The surface covered by the starting binder centred on a short helix of the target, the loops on either side of it and a nearby lysine, offering hydrophobic side chains alongside exposed backbone. The target was a bacterial protein containing a phosphotransferase system EIIB type 2/3 domain, and the binder was a 122-residue nanobody. Every structure and binding outcome described here was computed rather than measured.

Target sequence: MFGKKKAKPKQVKREIKEKKKIMLVCGSGMVSSTLVYPMVEEILKEGGYRFEIIKGSFNDVKNNSNIALILTTVSPLPREVVETGIPITVVTALFRGDKEAVKGDIFGKLG

Starting nanobody: QVQLVESGGALVQPGGSLRLSCAASGFTSDVSIMRWYRQAPGKEREWVAGIGSGSSFSSYEDSVEGRFTISRDDARNTVYLQMNSLKPEDTAVYYCTKEDFYGGLEHSILYWGQGTQVTVSS

The predicted pose of the binder on its target:
């Protein structure tokens, strides 16, 4: 039963939102984004989001507009990034493959 | 415990302006981030704007940038949302949130207000 959604009469119009821009900030170890990125994609797909993931450092936060959520493996969080007011979820649990540990906070903050 | 009380929601014509207020009470941490979310009928809740401690930085969702301004008055423990050039699409319940960080920013607690209704009628 893959993939095909039957046309439904008169579903309440739900405006398709623009893609949510997600910034993924991992620590200096080059393995961390390689391990974490596919799991982040999977989580966002499971939540039904339209999204674009931008990988970068915390320095890149201020150079990007419209970031809806920062996902990071860096802890403790840099104060200057927290002070931007952009929602942030720490996803270090993904290093052990534990998607369930972070899903709730991600979905709560994206809406 | 922390309590958040929003006010200022009203019915307004398209192109009009409103100022929402959110008064916070209770203990607050050294690093305390305040945000506005909104939820329109039949839609998912969405983040609208955020402001850091001491009003050092503010951030906005695309659809409101240039029209909405978030600010805070730390002496009154109050955050504001100035909404200009309002559109029918801005009709929603607006929620104030406060996220208090602890343990050198290792932990946080997120608090939600009850919401205030903004209606922009065409």
């Amino acid at each position: 039963m893959f993939g095909k959604k039957k046309a439904k009469p008169k579903q309440v119009k739900r405006e398709i939102k623009e893609k949510k821009k997600i910034m993924l900030v991992c620590g200096s170890g080059m393995v961390s984004s390689t391990l974490v990125y596919p799991m982040v994609e999977e989580i966002l797909k499971e939540g039904g989001y339209r999204f674009e993931i931008i990988k970068g450092s915390f320095n890149d936060v201020k150079n990007n507009s419209n970031i809806a959520l920062i996902l990071t493996t860096v802890s403790p969080l840099p104060r200057e990034v927290v002070e931007t007011g952009i929602p942030i979820t720490v996803v270090t649990a993904l290093f052990r493959g534990d998607k369930e540990a972070v899903k709730g906070d991600i979905f709560g903050k994206l809406g | 415990q922390v309590q958040l009380v929003e006010s200022g929601g009203a019915l307004v014509q398209p192109g009009g302006s409103l100022r929402l207020s959110c008064a916070a009470s209770g203990f607050t941490s050294d690093v305390s981030i305040m945000r506005w979310y909104r939820q329109a009928p039949g839609k998912e809740r969405e983040w609208v704007a955020g402001i850091g401690s001491g009003s050092s930085f503010s951030s906005y969702e695309d659809s409101v940038e240039g029209r909405f301004t978030i600010s805070r008055d730390d002496a009154r423990n109050t955050v504001y949302l100035q909404m200009n050039s309002l559109k029918p699409e801005d009709t929603a319940v607006y929620y104030c949130t406060k996220e208090d960080f602890y343990g050198g920013l290792e932990h946080s607690i997120l608090y939600w207000g009850q919401g205030t209704q903004v209606t922009v009628s065409s």

Numbering is sequential along each chain and follows no antibody scheme. All mutations were in the binder, and each variant was built on and compared with the baseline, the best design up to that point.

For the binder carrying G52→E, predicted association was strongly disfavored relative to the baseline. This CDR2 glycine had grazed target E83, and the variant could not be placed reliably. A glutamate here probably crowded the helix and brought two negative charges together.

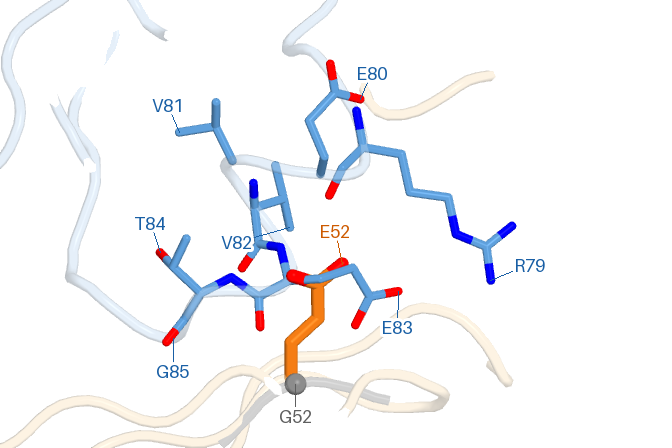
G52→E overlaid on the baseline pose near target V82, E83 and T84, with the old residue gray, the new one orange and the target blue. These views use one predicted model apiece and draw its polar contacts as dashes; a bond that most other predictions lack is treated as absent in the text.

The prediction for I33→R was severely impaired binding. In CDR1, I33 had rested against target V82, E83 and G85. No dependable arrangement emerged with arginine, which suggested that a long, charged side chain did not fit this patch, despite the nearby acid.

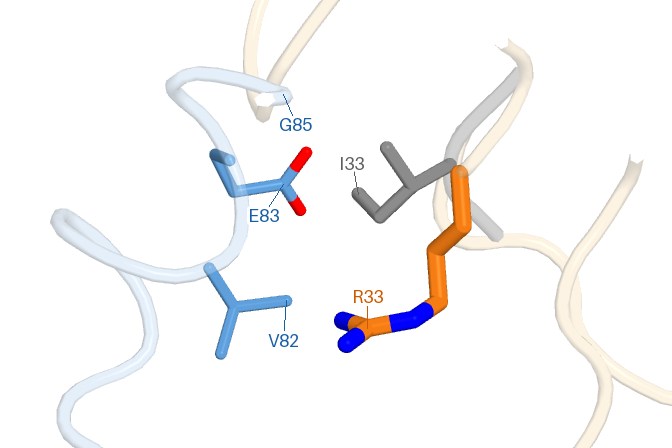
I33→R overlaid on the baseline pose beside target V82, E83 and G85.

Taken alone, F101→R was expected to make binding far weaker than the baseline's. The CDR3 phenylalanine had lain against target V82. The arginine's position was uncertain, but losing a hydrophobic contact was a plausible cause.

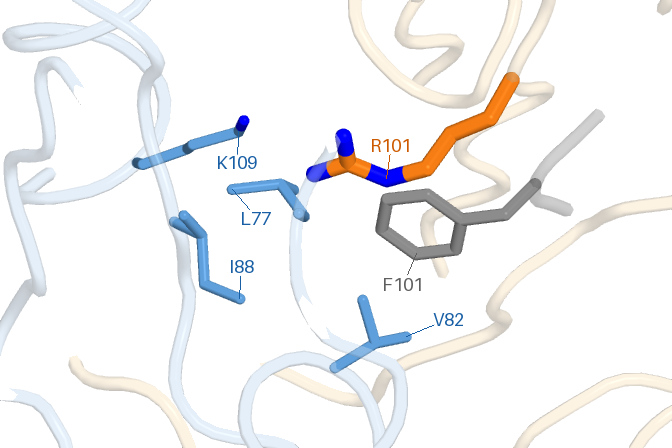
F101→R with target L77, V82, I88 and K109.

When I51→V was introduced into the baseline, predicted binding declined. I51 in CDR2 had only brushed target G85, and the variant had no clear placement, so the contacts did not explain the decline.

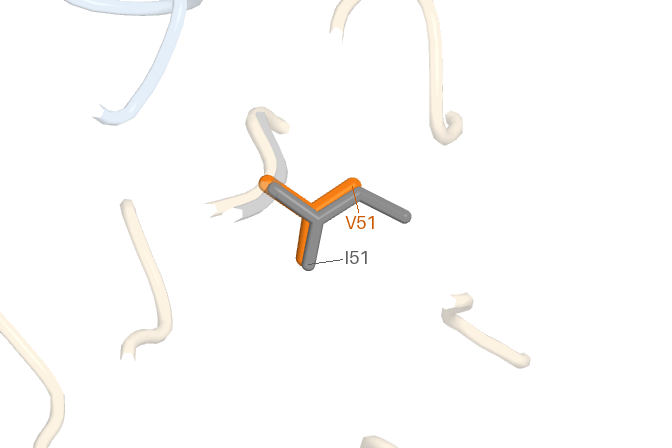
I51→V, with no target residue near enough to be drawn.

With S56→W and S59→L together in CDR2, modelled association was heavily disfavored. S56 had made no lasting contact, whereas S59 had hydrogen-bonded to the backbone of target T84. A leucine side chain cannot make that bond, although with the complex unresolved, the tryptophan's bulk could equally have been responsible.

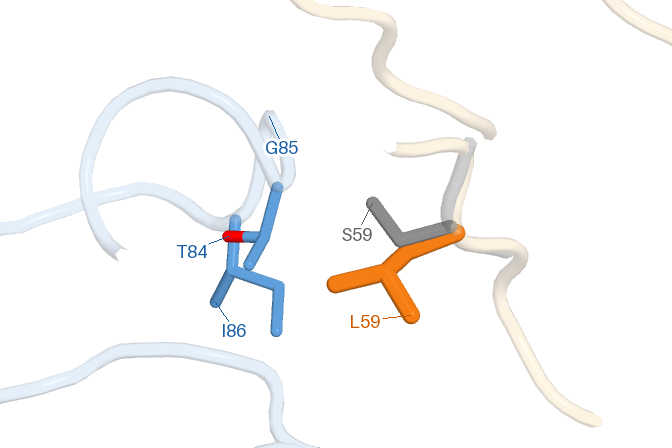
S59→L overlaid on the baseline pose near target T84, G85 and I86.

For S53→Y with E106→I, the model indicated impaired binding. S53 in CDR2 had hydrogen-bonded to target E83 through both backbone and side chain, and E106 in CDR3 had leaned on target P76. The new contacts were uncertain. Losing the serine's short polar reach may have mattered, but neither mutation was tested alone.

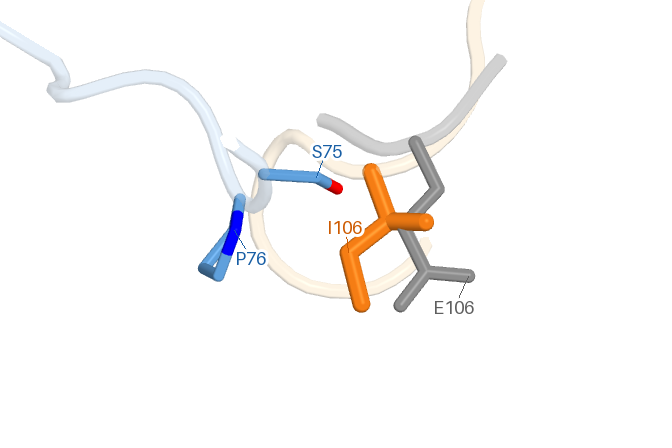
E106→I beside target S75 and P76.

The variant combining S53→P and F101→Y was predicted to bind less tightly than the baseline. It gave no trustworthy bound structure. Proline lacks both the amide hydrogen and the hydroxyl that serine could offer target E83, while tyrosine added a polar group to the ring that had met target V82. Either could have been costly.

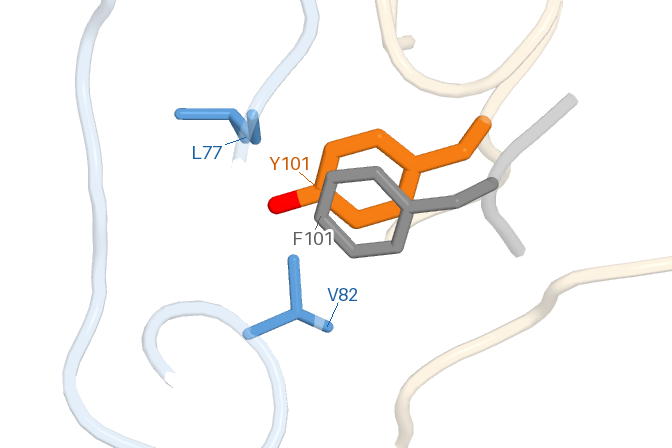
F101→Y beside target L77 and V82.

On introducing E99→Q, computed binding fell sharply. E99 in CDR3 had formed a salt bridge with target K109, and the variant's placement was unclear. Because glutamine is similar in size but neutral, the charge was probably what mattered.

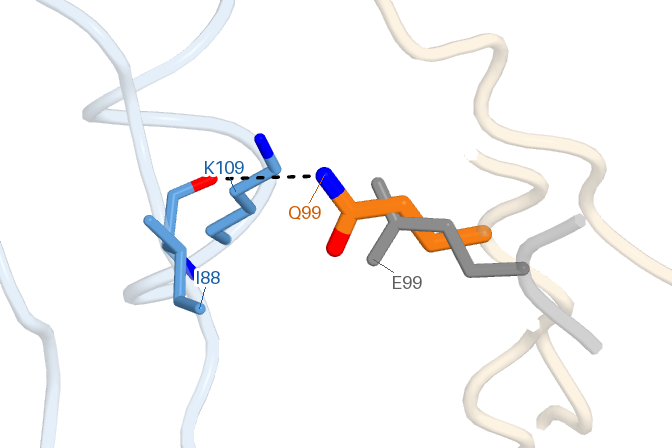
E99→Q with target I88 and K109.

For the binder carrying I33→N and E99→W, predicted association was far less favorable than the baseline's. No reliable complex emerged. The pair put a polar group where isoleucine had met target V82 and removed the acid that had paired with target K109, and the two effects could not be separated.

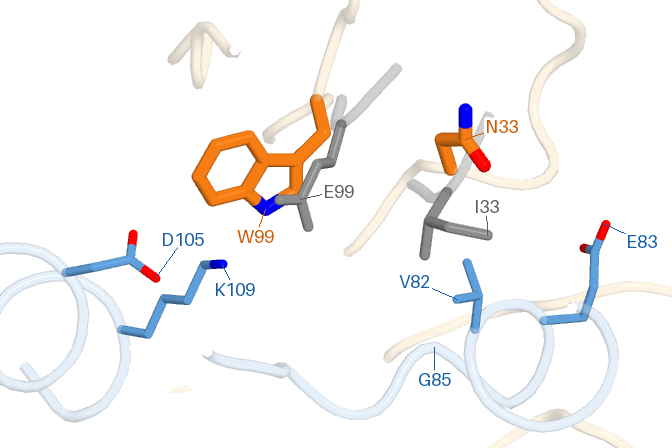
I33→N and E99→W overlaid on the baseline pose near target V82, G85, D105 and K109.

Modelling of G52→P gave greatly impaired binding. The glycine's glancing contact with target E83 gave way to an undefined interface. Since glutamate had also fared badly, this position seemed to need either glycine's small size or its backbone freedom.

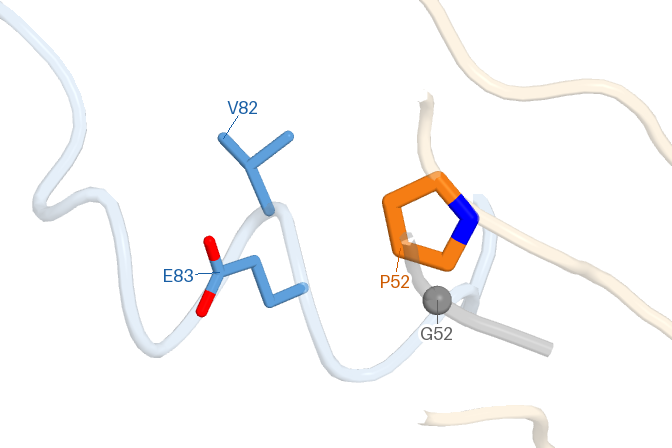
G52→P beside target V82 and E83.

Taken together, G50→H and F57→V were expected to tighten binding, and this variant became the baseline. In CDR2, G50 had only skimmed target T84 and G85, whereas H50 hydrogen-bonded to the T84 backbone and lay against G85. F57 had touched target T84, but V57 made no persistent contact.

The binder also shifted. Its E99 gained a hydrogen bond to the backbone of target I88, its L105 paired backbone to backbone with target L77, and its E44 met target K17. Binder V31, I33 and W47 lost contact with target R79, E83 and P87, respectively. The new hydrogen bonds plausibly outweighed these losses, though neither mutation could be credited alone.

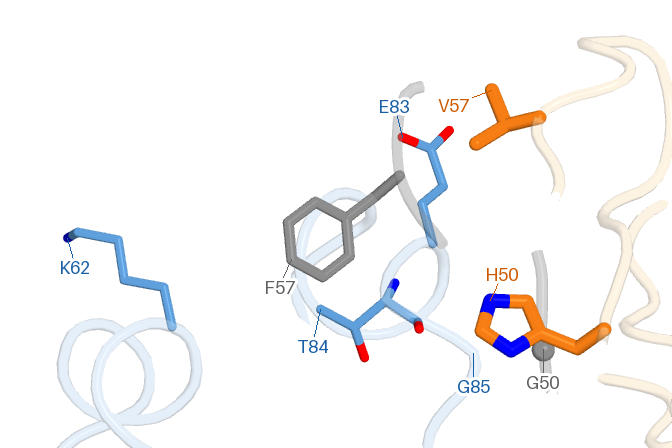
G50→H and F57→V with target K62, E83, T84 and G85.

When I33→V was introduced into this baseline, predicted binding dropped steeply. I33 had still sat against target V82 and G85, and the variant could not be positioned with confidence. In this setting, removing a single carbon may have left the patch underfilled.

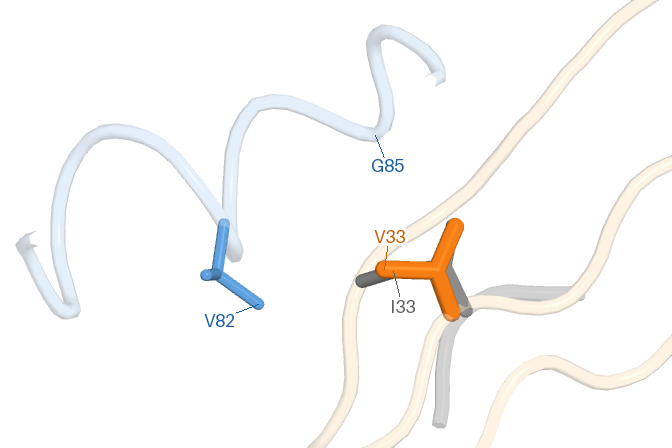
I33→V beside target V82 and G85.

For the binder carrying H107→Y, modelled association was favored over the baseline, and the mutation was kept. The CDR3 histidine had made no sustained contact. The tyrosine just reached V90 on a target strand, and binder L105 gained a contact with target V82. So light a touch suggested that part of the benefit came from how the loop settled.

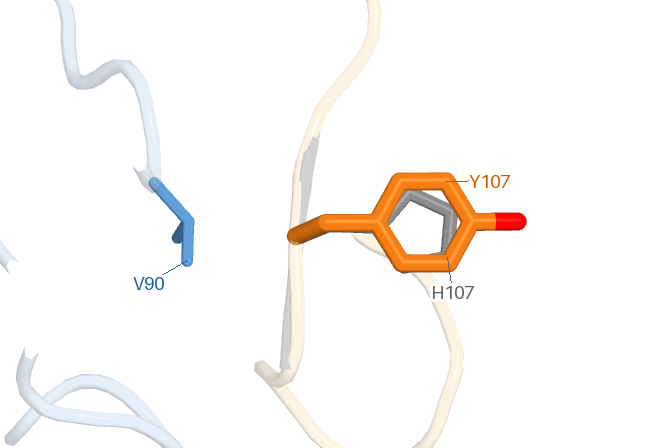
H107→Y beside target V90.

The prediction for I33→M with H50→T was severely impaired binding. I33 had contacted target V82 and G85, and H50 had bonded to the backbone of target T84. Neither replacement could be located reliably. Threonine may have been too short to make that bond, or flexible methionine a poor substitute for a branched side chain.

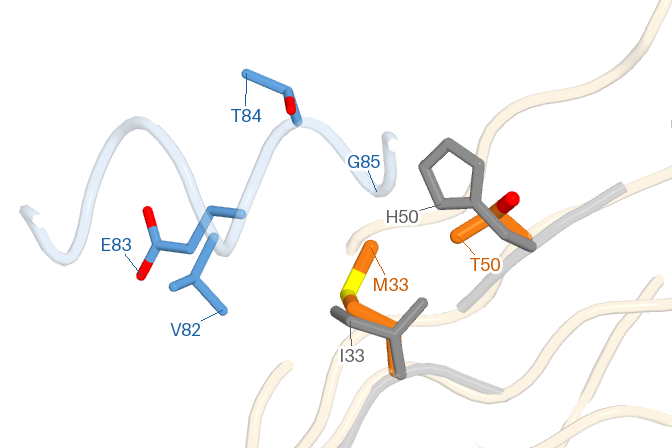
I33→M and H50→T overlaid on the baseline pose along target V82 to G85.

The variant with I33→N and L105→V was expected to bind much less tightly than the baseline. Besides its backbone bond to target L77, L105 in CDR3 had nestled among target L77, R79 and V82. The new interface was uncertain. Valine might have fallen short of that patch, but the asparagine had already appeared in another poorly ranked pair.

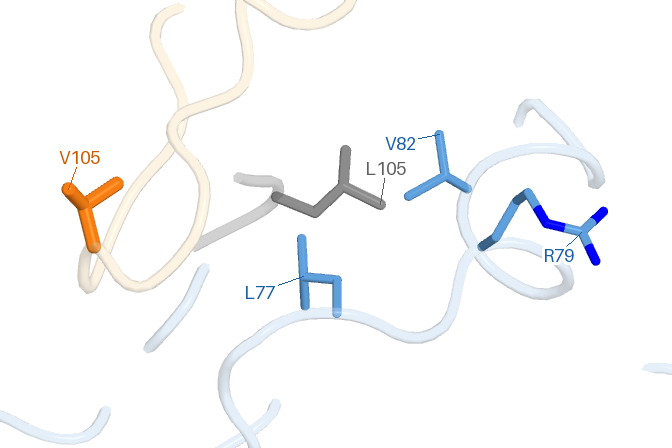
L105→V overlaid on the baseline pose near target L77, R79 and V82.

With H50→G and E106→G introduced, computed binding declined greatly. No convincing complex was obtained. The first mutation removed the side chain that bonded to target T84. Binder E106 had bonded to target S75 through its backbone, which glycine retains, so any cost there might have come from a looser CDR3.

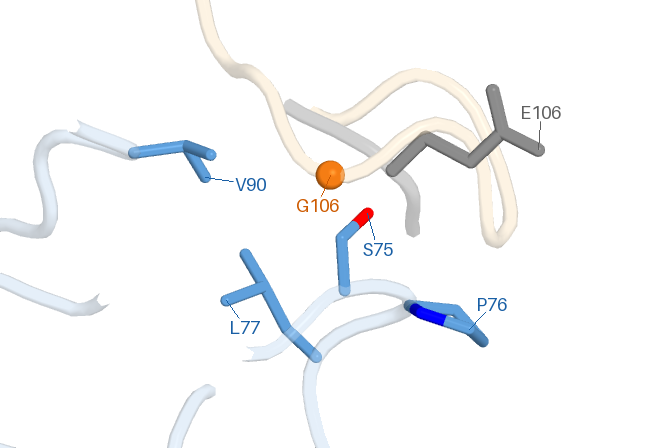
E106→G overlaid on the baseline pose near target S75, P76, L77 and V90.

For the binder carrying I33→V and V57→F, predicted association was favored over the baseline, and both mutations were carried forward. V33 only grazed target V82 and G85, where isoleucine had sat firmly. The restored F57 lay against target E83, where valine had made no lasting contact, and binder F101 gained target I88. Because I33→V alone had been very costly earlier, its effect appeared to depend on context, perhaps on F57, Y107 or both.

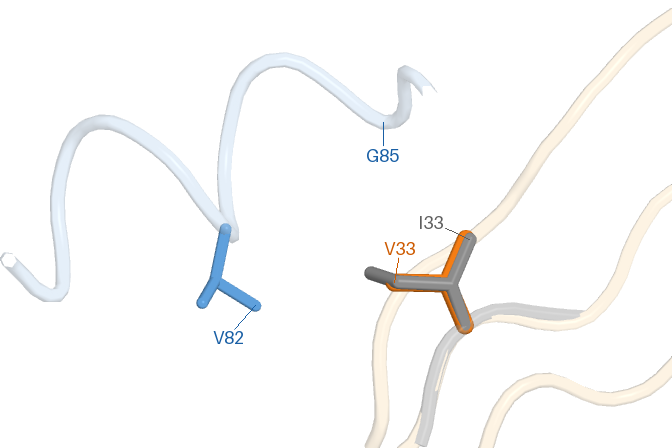
I33→V with target V82 and G85.

For R35→M, the model indicated greatly impaired binding. R35 in CDR1 had hydrogen-bonded to the backbone of target G85 and rested on target P87. The variant's placement was unreliable. Methionine could offer a similar hydrophobic stem but no side-chain donor, so the hydrogen bond or the charge was probably important.

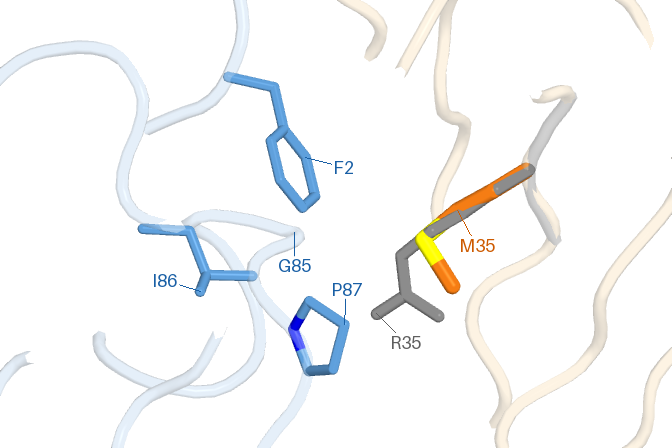
R35→M overlaid on the baseline pose near target G85, I86 and P87.

The best design overall differed from the start by I33→V, G50→H and H107→Y, and was predicted to bind far better, with a confidently modelled interface.

Final nanobody: QVQLVESGGALVQPGGSLRLSCAASGFTSDVSVMRWYRQAPGKEREWVAHIGSGSSFSSYEDSVEGRFTISRDDARNTVYLQMNSLKPEDTAVYYCTKEDFYGGLEYSILYWGQGTQVTVSS

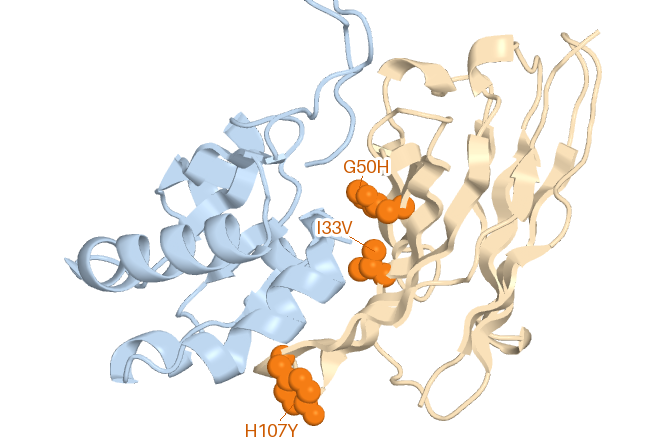
The final complex, with the target pale blue, the binder pale orange and the side chains that differ from the start as orange spheres.

The predictions favored a binder that hydrogen-bonded to the target's exposed backbone from T84 to I88. In the best design, binder H50 served target T84, R35 served G85, and E99 and S108 served I88. Arginine at binder position 35 and an acid at 99 had support from single mutations, although the acid was tested only while it paired with target K109. Histidine at 50 was changed only in pairs.

They also favored hydrophobic cover for target L77, V82 and I88, supplied by binder F101 and L105, with the CDR3 backbone bonding to target S75 and L77. Tyrosine was preferred to histidine at binder position 107, and an aromatic ring at 57 met target E83. Binder E44, S108, L110 and W112 extended the modelled interface to target K17, P87, G108, K109 and G111, but were never varied.

On the binder, the predictions argued against replacing G52, shortening I51, or putting arginine at 33 or 101. Paired mutations gave weaker grounds for keeping S53, S59 and E106. Position 33 did best with a branched hydrophobic side chain, and valine was favored there only in the company of F57 and Y107.